Fitting a nanobody to an anti-sigma factor antagonist

The site on this target, an anti-sigma factor antagonist from the FCB group of bacteria, poses a problem of mixed chemistry. Its helices and loops expose hydrophobic side chains beside acidic ones and backbone groups. A binder has to cover the hydrophobic surface without stranding the polar groups away from water. No binder described here has been made or tested, and all structures and binding effects are predictions.

The target sequence is: MEIKEHKEGNIIILEPNGRLDTNTSDEFEAKLVGLTDEEELRLVIDLIHVDYISSAGLRVLLMAAKKLKIMNGSIVLCSMSNHIKEVFDIAGFTPIFSIEHSRDKAIESLR

The starting nanobody is: QVQLVESGGGLVQAGDSLRLSCAASGRTESLFAMGWFRQAPGKERERVASIFVATGGTDYADSVKGRFTISRDNAKRTLYLQMNTLKPEDTAVYYCAALTFSMLTYWGQGTQVTVSS

Predicted complex (target, then binder):
Amino acid sequence: MEIKEHKEGNIIILEPNGRLDTNTSDEFEAKLVGLTDEEELRLVIDLIHVDYISSAGLRVLLMAAKKLKIMNGSIVLCSMSNHIKEVFDIAGFTPIFSIEHSRDKAIESLR
Amino acid sequence: QVQLVESGGGLVQAGDSLRLSCAASGRTESLFAMGWFRQAPGKERERVASIFVATGGTDYADSVKGRFTISRDNAKRTLYLQMNTLKPEDTAVYYCAALTFSMLTYWGQGTQVTVSS
């Protein structure tokens, strides 16, 4: 899985590409853990190129949100496809996460 | 495959209660979560409540907290929405939705709820 990384001030933007599933979740989790270990505690996950999230991928996102909350950091998701929005809505995950329409709005929400 | 059929909608007065049912059939053992959604004319569909099938854990939209209760009868494979203290603002088509462990989504056809002042 390719993960593009940007930094805007004290905000790290990650843009994973493809599927967040059993085959890719360990790599994505390792990236998130590495950032929190380096005290990068303001994260934007731009899902514009993510077309599928499995239960394994959802667990990684939930773990990251919980860890960052404990560390007084933040994670914001953005650019969800309609299908991923449905998954989050039916599962009741929408109120657990900070979610914005776009990367720009996600960055703004963290300033 | 999962099929969802809502029932129990109707016309009621403000302050009344109404109970919606959603009968689930097919491969219901694959269900991870279920929820109720609603869509008023000219508005986007919004989540009302969710329930995790295995744990019974629930979550509610702020607009309905304290008034609505989601529940599921596992033996009957039926999802319920108990709606108390109904307001004209609750007028909408109400939809049942389900999410499987393989991340497939299913929707019912909807049942109309109309709350008159």

Residues are numbered sequentially along each chain, not by an antibody scheme. At the outset, the binder's Phe37, Ala97, Leu99, Thr105 and Trp107 surround target Ile90, while its Met103 reaches toward the target segment from Tyr52 to Ser55. Every change is made in the binder, and each mutant is built from and compared with the best design so far.

The first mutant combines F32W and G35K in CDR1. Phe32 has no consistent contact with the target, and Gly35 only grazes target Ile90. The pair is predicted to be strongly deleterious. No reliable binding pose emerges. A long, charged lysine may fit poorly beside the isoleucine, but the tryptophan could also be responsible.

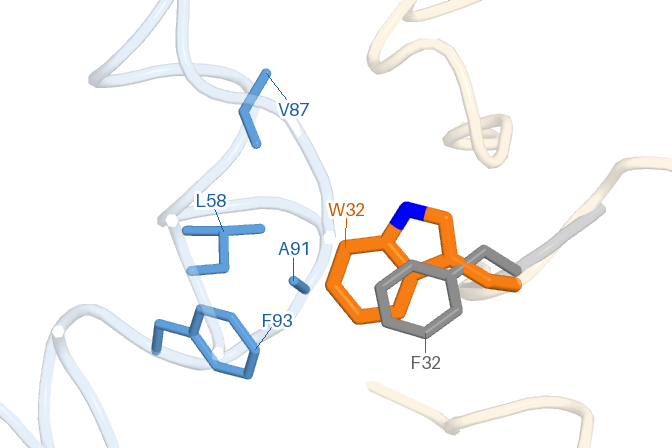
F32W is overlaid on the earlier pose near target Leu58, Val87, Ala91 and Phe93, with the old side chain gray, the new one orange and target residues blue. These views use one predicted model apiece and draw its polar contacts as dashes; the text counts only contacts that most of the models share.

S50N in CDR2 comes with L99F and M103I in CDR3. Ser50 hydrogen-bonds to the backbone of target Ile90, and Leu99 rests on target Val87 and Ile90. Met103 lies against target residues 52 to 55 and Val87, with a backbone hydrogen bond to target His83. The calculation heavily disfavors this mutant and cannot place it with confidence. A rigid ring and a branched side chain may not fit where leucine and methionine do, though no single change can be blamed.

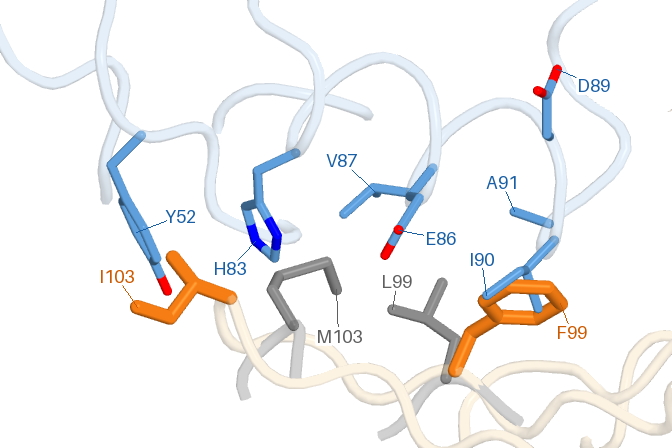
M103I and L99F are overlaid on the earlier pose near target Tyr52, His83, Val87 and Ile90.

F52L shrinks a CDR2 residue whose ring sits against target Ala91 and Phe93. The change is predicted to boost binding and is carried forward. Leu52 only brushes Ala91, but the binder's Ala33 now packs against that target residue. The smaller side chain probably lets the neighboring surface settle closer.

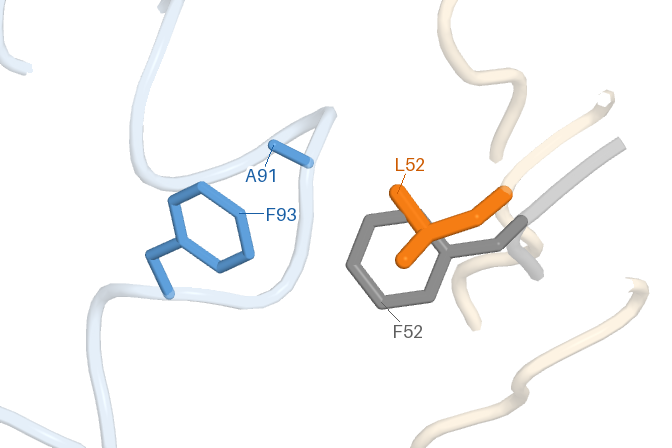
F52L is shown with target Ala91 and Phe93.

A33T alters the CDR1 alanine that touches target Ile90 and Ala91. It is predicted to diminish binding sharply. Thr33 keeps only Ile90. The binder's Leu99 and Thr105 gain contacts with target Ala91 and Val87, respectively, but its Arg47 leaves target Asp89 and its Ser50 loses hydrogen bonds to the target backbone at Asp89 and Ile90. The branched, polar side chain seems to disturb a close fit.

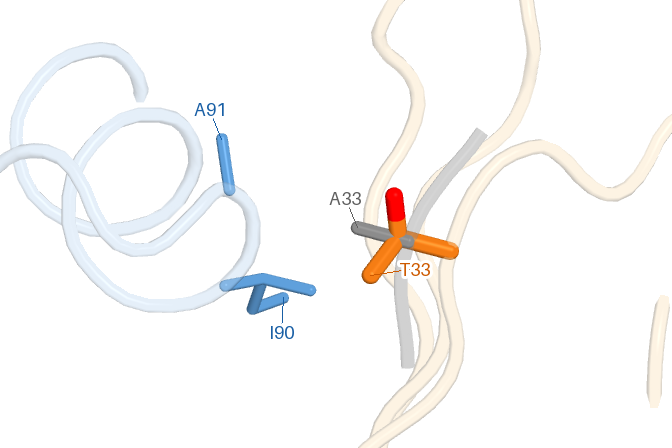
A33T is shown with target Ile90 and Ala91.

F32Y adds a hydroxyl to a CDR1 ring that lightly touches target Ala91 and Phe93. The predicted effect is neutral, and the change is not kept. Tyr32 lies against target Ser55, a plausible neighbor for a polar ring, but the contact brings no clear advantage here.

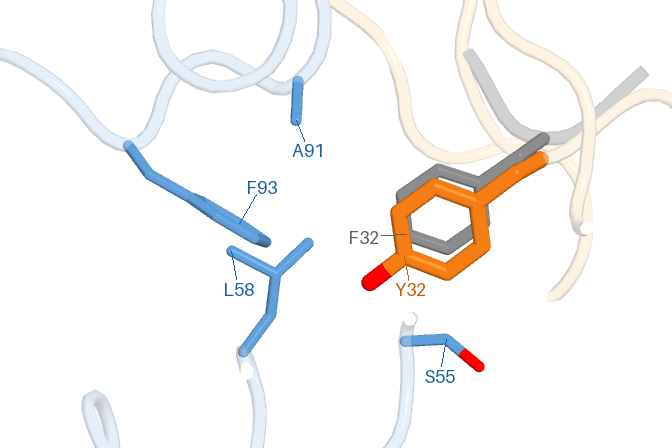
F32Y is shown with target Ser55, Leu58, Ala91 and Phe93.

D59N removes the charge from a CDR2 residue that skims target Gly92 and Pro95. The calculation is indifferent, so Asp59 stays. Asn59 makes the same faint contacts, and the binder's Ser50 loses both its hydrogen bonds to the target backbone. Those bonds may therefore be worth little on their own.

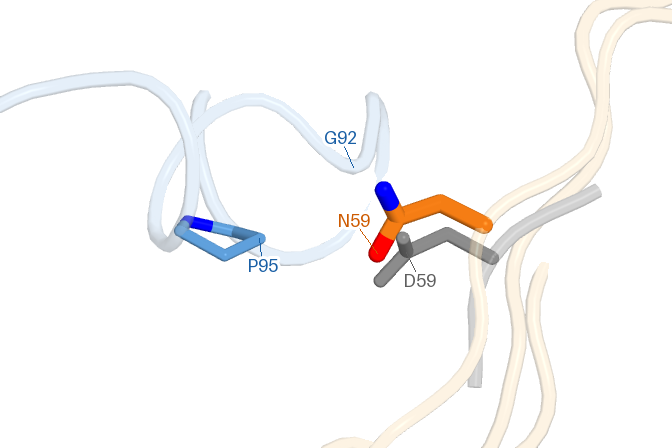
D59N is shown with target Gly92 and Pro95.

G35S, S50E and S102A are made together. Gly35 grazes target Ile90, Ser50 bonds to the target backbone at Asp89 and Ile90, and Ser102 in CDR3 brushes target Tyr52. The combination is predicted to be deleterious. The nanobody adopts a different pose, with Glu50 hydrogen-bonded to target Ser55 and neither Ser35 nor Ala102 in steady contact. Glutamate may be repelled by the backbone carbonyls and acidic Asp89 at the original location, although the other changes could contribute.

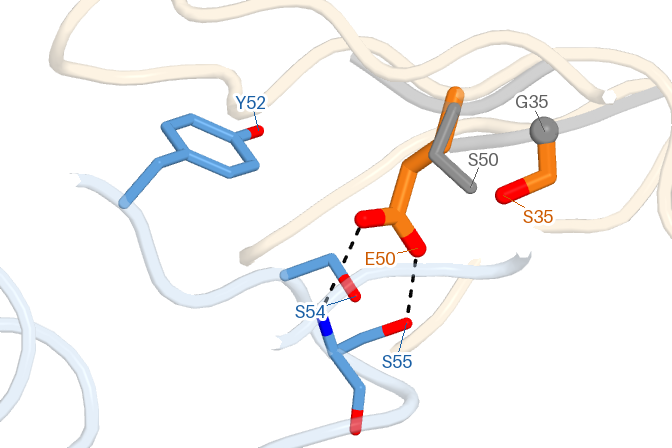
S50E and G35S are shown near target Tyr52, Ser54 and Ser55, with the old binder overlaid on the new pose.

Another mutant joins S50P, D59N and S102G. Again, Ser50 starts out bonded to the backbone of target Asp89 and Ile90, while Asp59 skims target Gly92 and Pro95 and Ser102 skims target Tyr52. The calculation favors this set, which becomes the best design so far. Pro50 packs against Gly92, Asn59 hydrogen-bonds to that glycine's backbone, and Gly102 stays loosely beside Tyr52. The binder's Leu99 takes over target Ala91 from Ala33, and its Arg47 leaves target Asp89. Glycine leaves its backbone accessible, which should suit a compact ring and an amide donor. Since D59N alone was neutral, any benefit from it seems to depend on its companions.

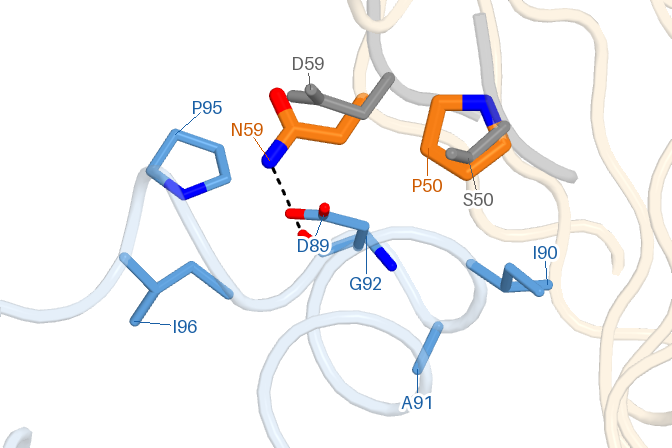
S50P and D59N are shown with target Asp89, Ile90, Gly92 and Pro95.

F101G removes a CDR3 ring that makes only glancing contact with target Tyr52. It is predicted to be neutral and is not retained. Gly101 remains just in reach of Tyr52, and the binder's Leu99 loses target Ala91. The ring apparently contributes little.

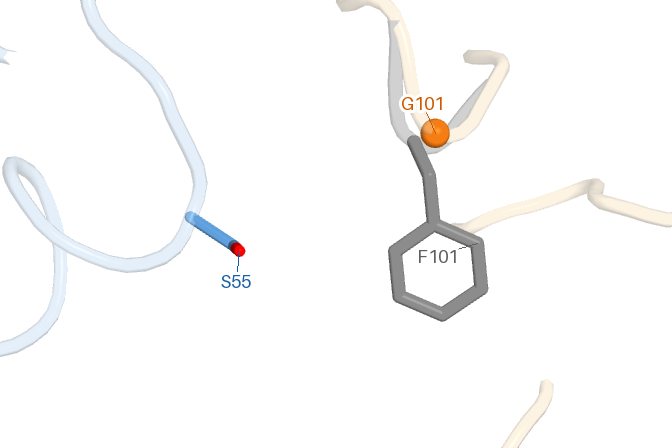
F101G is shown with target Ser55.

P50L and A97K replace the CDR2 proline against target Gly92 and the CDR3 alanine against target Ile90. Predicted binding is greatly diminished, with no dependable pose. Both changes add bulk at close contacts, and the lysine would also bring a charge against a hydrophobic side chain. Either could explain the result.

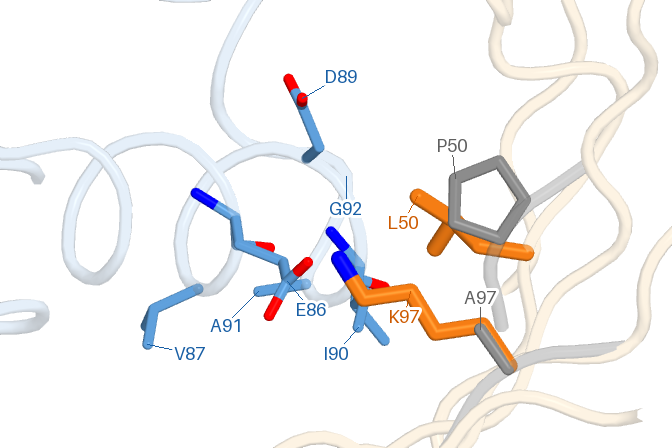
P50L and A97K are overlaid on the earlier pose near target Glu86, Ile90 and Gly92.

P50T, N59W and M103Y form the next mutant. Pro50 and Asn59 both engage target Gly92, while Met103 touches target Tyr52, Ser54 and Ser55 and bonds through its backbone to target His83. The calculation strongly disfavors the result. Thr50 meets target Ile90, Trp59 meets target Pro95, and Tyr103 trades Tyr52 for target Leu58 and Val87 while keeping the His83 bond. The binder's Arg47 shifts from Pro95 to target Asp89, and its Trp107 loses Ile90. The new packing may not repay what is lost at Gly92 and Ile90.

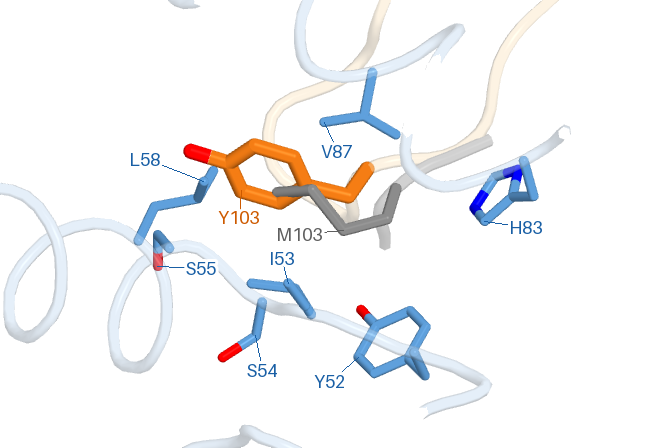
M103Y is shown with target Tyr52, Ser54, Ser55, Leu58, His83 and Val87.

S30T is combined with N59D and T105G. Ser30 in CDR1 has no steady contact, and Asn59 bonds to target Gly92. Thr105 in CDR3 hydrogen-bonds to target Glu86 and packs against it and Ile90. This mutant is predicted to diminish binding. Thr30 stays clear of the target, Asp59 only skims target Pro95, and Gly105 scarcely reaches either former partner. The binder's Met103 also loses its bond to target His83, and its Leu99 loses target Ala91. Removing two side-chain hydrogen-bond donors is a likely cause, though their shares cannot be separated.

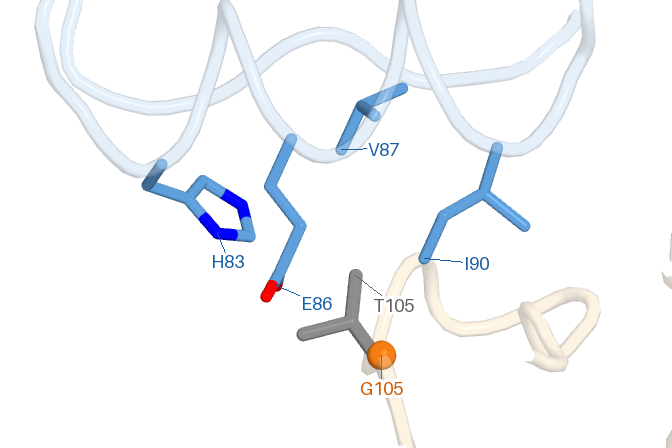
T105G is shown with target His83, Glu86, Val87 and Ile90.

A33T is now applied where Ala33 touches only target Ile90. Once more it is predicted to be strongly deleterious. Thr33 contacts both Ile90 and target Ala91, but the binder's Asn59 loses its bond to target Gly92. In both backgrounds, threonine costs hydrogen bonds elsewhere, which suggests that it props the surfaces apart.

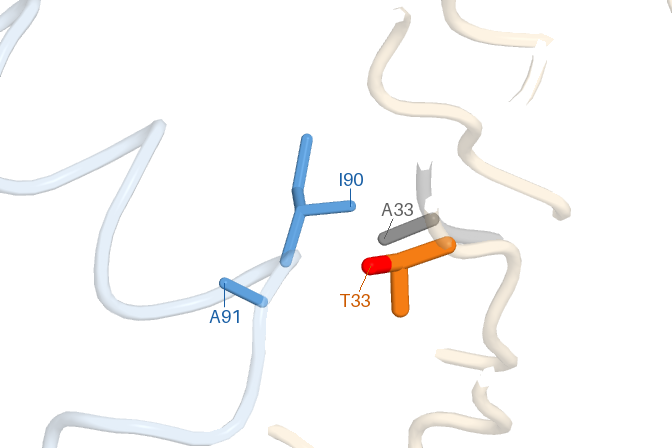
A33T is shown beside target Ile90 and Ala91.

F32Y and F101G are then paired. Phe32 lightly touches target Leu58 and Ala91, and Phe101 brushes target Tyr52. Together the changes are predicted to be beneficial, and both are carried forward. Tyr32 packs against target Ser55 and Leu58, while Gly101 has no steady contact. The binder's Gly102 gains a backbone hydrogen bond to Tyr52, its Leu52 reaches target Phe93, and its Leu99 loses Ala91. Each change was neutral alone, though F32Y was assessed in an earlier background. A more flexible CDR3 may help the tyrosine and the loop settle together.

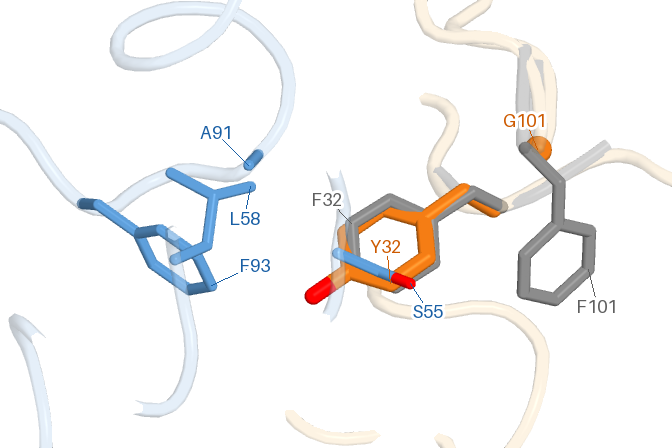
F32Y and F101G are shown with target Ser55, Leu58, Ala91 and Phe93.

L99W enlarges the CDR3 leucine that rests on target Val87 and Ile90. The calculation disfavors it by a wide margin and finds no convincing pose. Tryptophan is hydrophobic too, so the likely problem is fitting its broad, rigid ring against this helix.

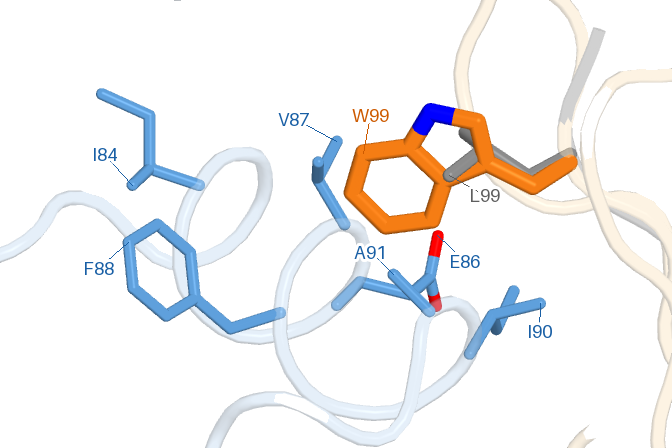
L99W is overlaid on the earlier pose near target Val87, Ile90 and Ala91.

P50G accompanies the CDR3 changes A98L and L99M. Pro50 sits against target Gly92, Ala98 grazes target Ile90, and Leu99 covers target Val87 and Ile90. The set is predicted to diminish binding severely. Met99 keeps both contacts and adds target Ala91, and Leu98 still only grazes Ile90. Gly50 has no steady contact, the binder's Asn59 loses its Gly92 bond, and its Met103 loses Val87. Losing the hold on Gly92 is a plausible cause, but the CDR3 changes may also matter.

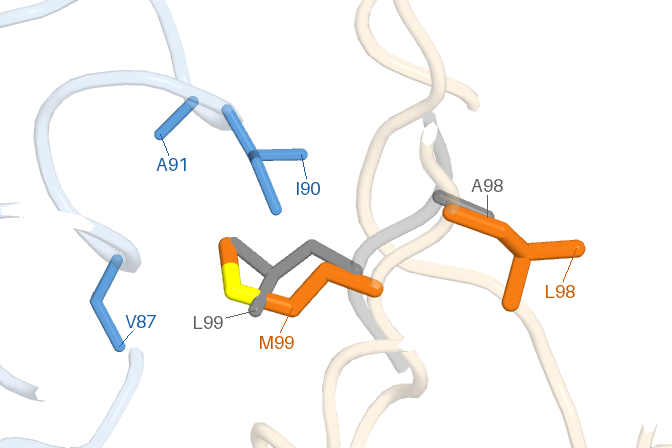
L99M and A98L are shown with target Val87, Ile90 and Ala91.

M34F, G102W and T105N span CDR1 and CDR3. Met34 brushes target Ile90, the Gly102 backbone bonds to target Tyr52, and Thr105 engages target Glu86 and Ile90. The predicted effect is highly deleterious, and the pose is uncertain. Tryptophan could restrict a loop shape that glycine permits, and asparagine lacks threonine's methyl group, but there are no contacts to confirm either idea.

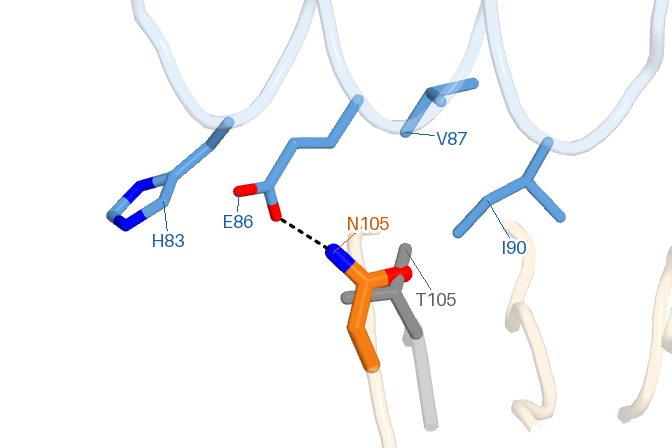
T105N is shown with target His83, Glu86, Val87 and Ile90.

A33M, N59W and M103T replace the alanine on target Ile90, the asparagine bonded to target Gly92, and the methionine spanning target Tyr52, Ser54, Ser55 and Val87 with its backbone bonded to target His83. This mutant is strongly disfavored by the calculation, which yields no trustworthy pose. Crowding at binder position 33, a lost hydrogen bond at 59 and shorter reach at 103 are all possible reasons.

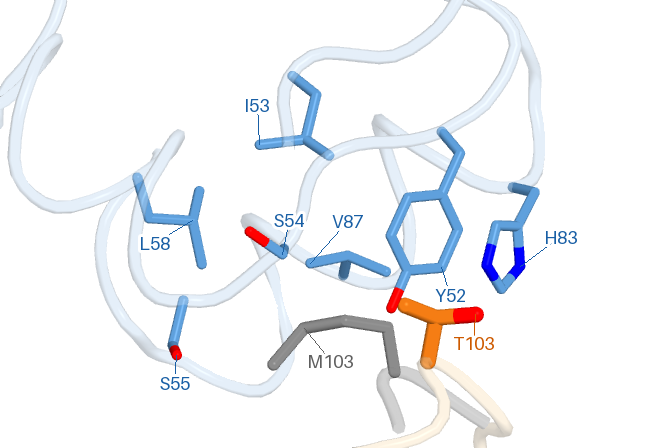
M103T is overlaid on the earlier pose near target Tyr52, Ser54, Ser55, His83 and Val87.

The best design overall carries F32Y, S50P, F52L, D59N, F101G and S102G. The calculation favors it greatly over the starting nanobody and models its interface with confidence.

Its sequence is: QVQLVESGGGLVQAGDSLRLSCAASGRTESLYAMGWFRQAPGKERERVAPILVATGGTNYADSVKGRFTISRDNAKRTLYLQMNTLKPEDTAVYYCAALTGGMLTYWGQGTQVTVSS

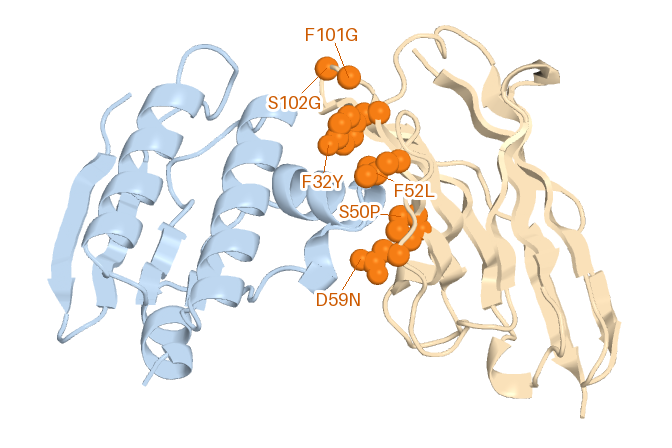
The final complex is shown with the target pale blue, the binder pale orange and side chains that differ from the start as orange spheres.

For this target, the predictions favor a close hydrophobic fit around Ile90. The binder supplies small alanines at 33 and 97, a leucine at 99 that also covers target Val87, and the framework rings of Phe37 and Trp107. Beside them, the binder's Thr105 and Trp107 donate hydrogen bonds to target Glu86. The rings were never varied, so their value is inferred from contacts alone.

Around that center, the predictions favor binder Pro50 and Asn59 together at target Gly92, and leucine over phenylalanine at binder position 52, near target Phe93. On the other flank, they favor binder Tyr32 against target Ser55 and Leu58, glycines at 101 and 102, and a long, flexible Met103 reaching target Tyr52, Ser54, Ser55 and Val87.

The clearest changes to avoid are threonine at binder position 33 and tryptophan at 99, each strongly disfavored on its own. Charged residues at 35, 50 or 97 and replacements of Met103 or Thr105 are also suspect, though they appear only in combinations. Added bulk near target Ile90 is repeatedly disfavored, and a new contact is a poor predictor of improvement when it displaces others.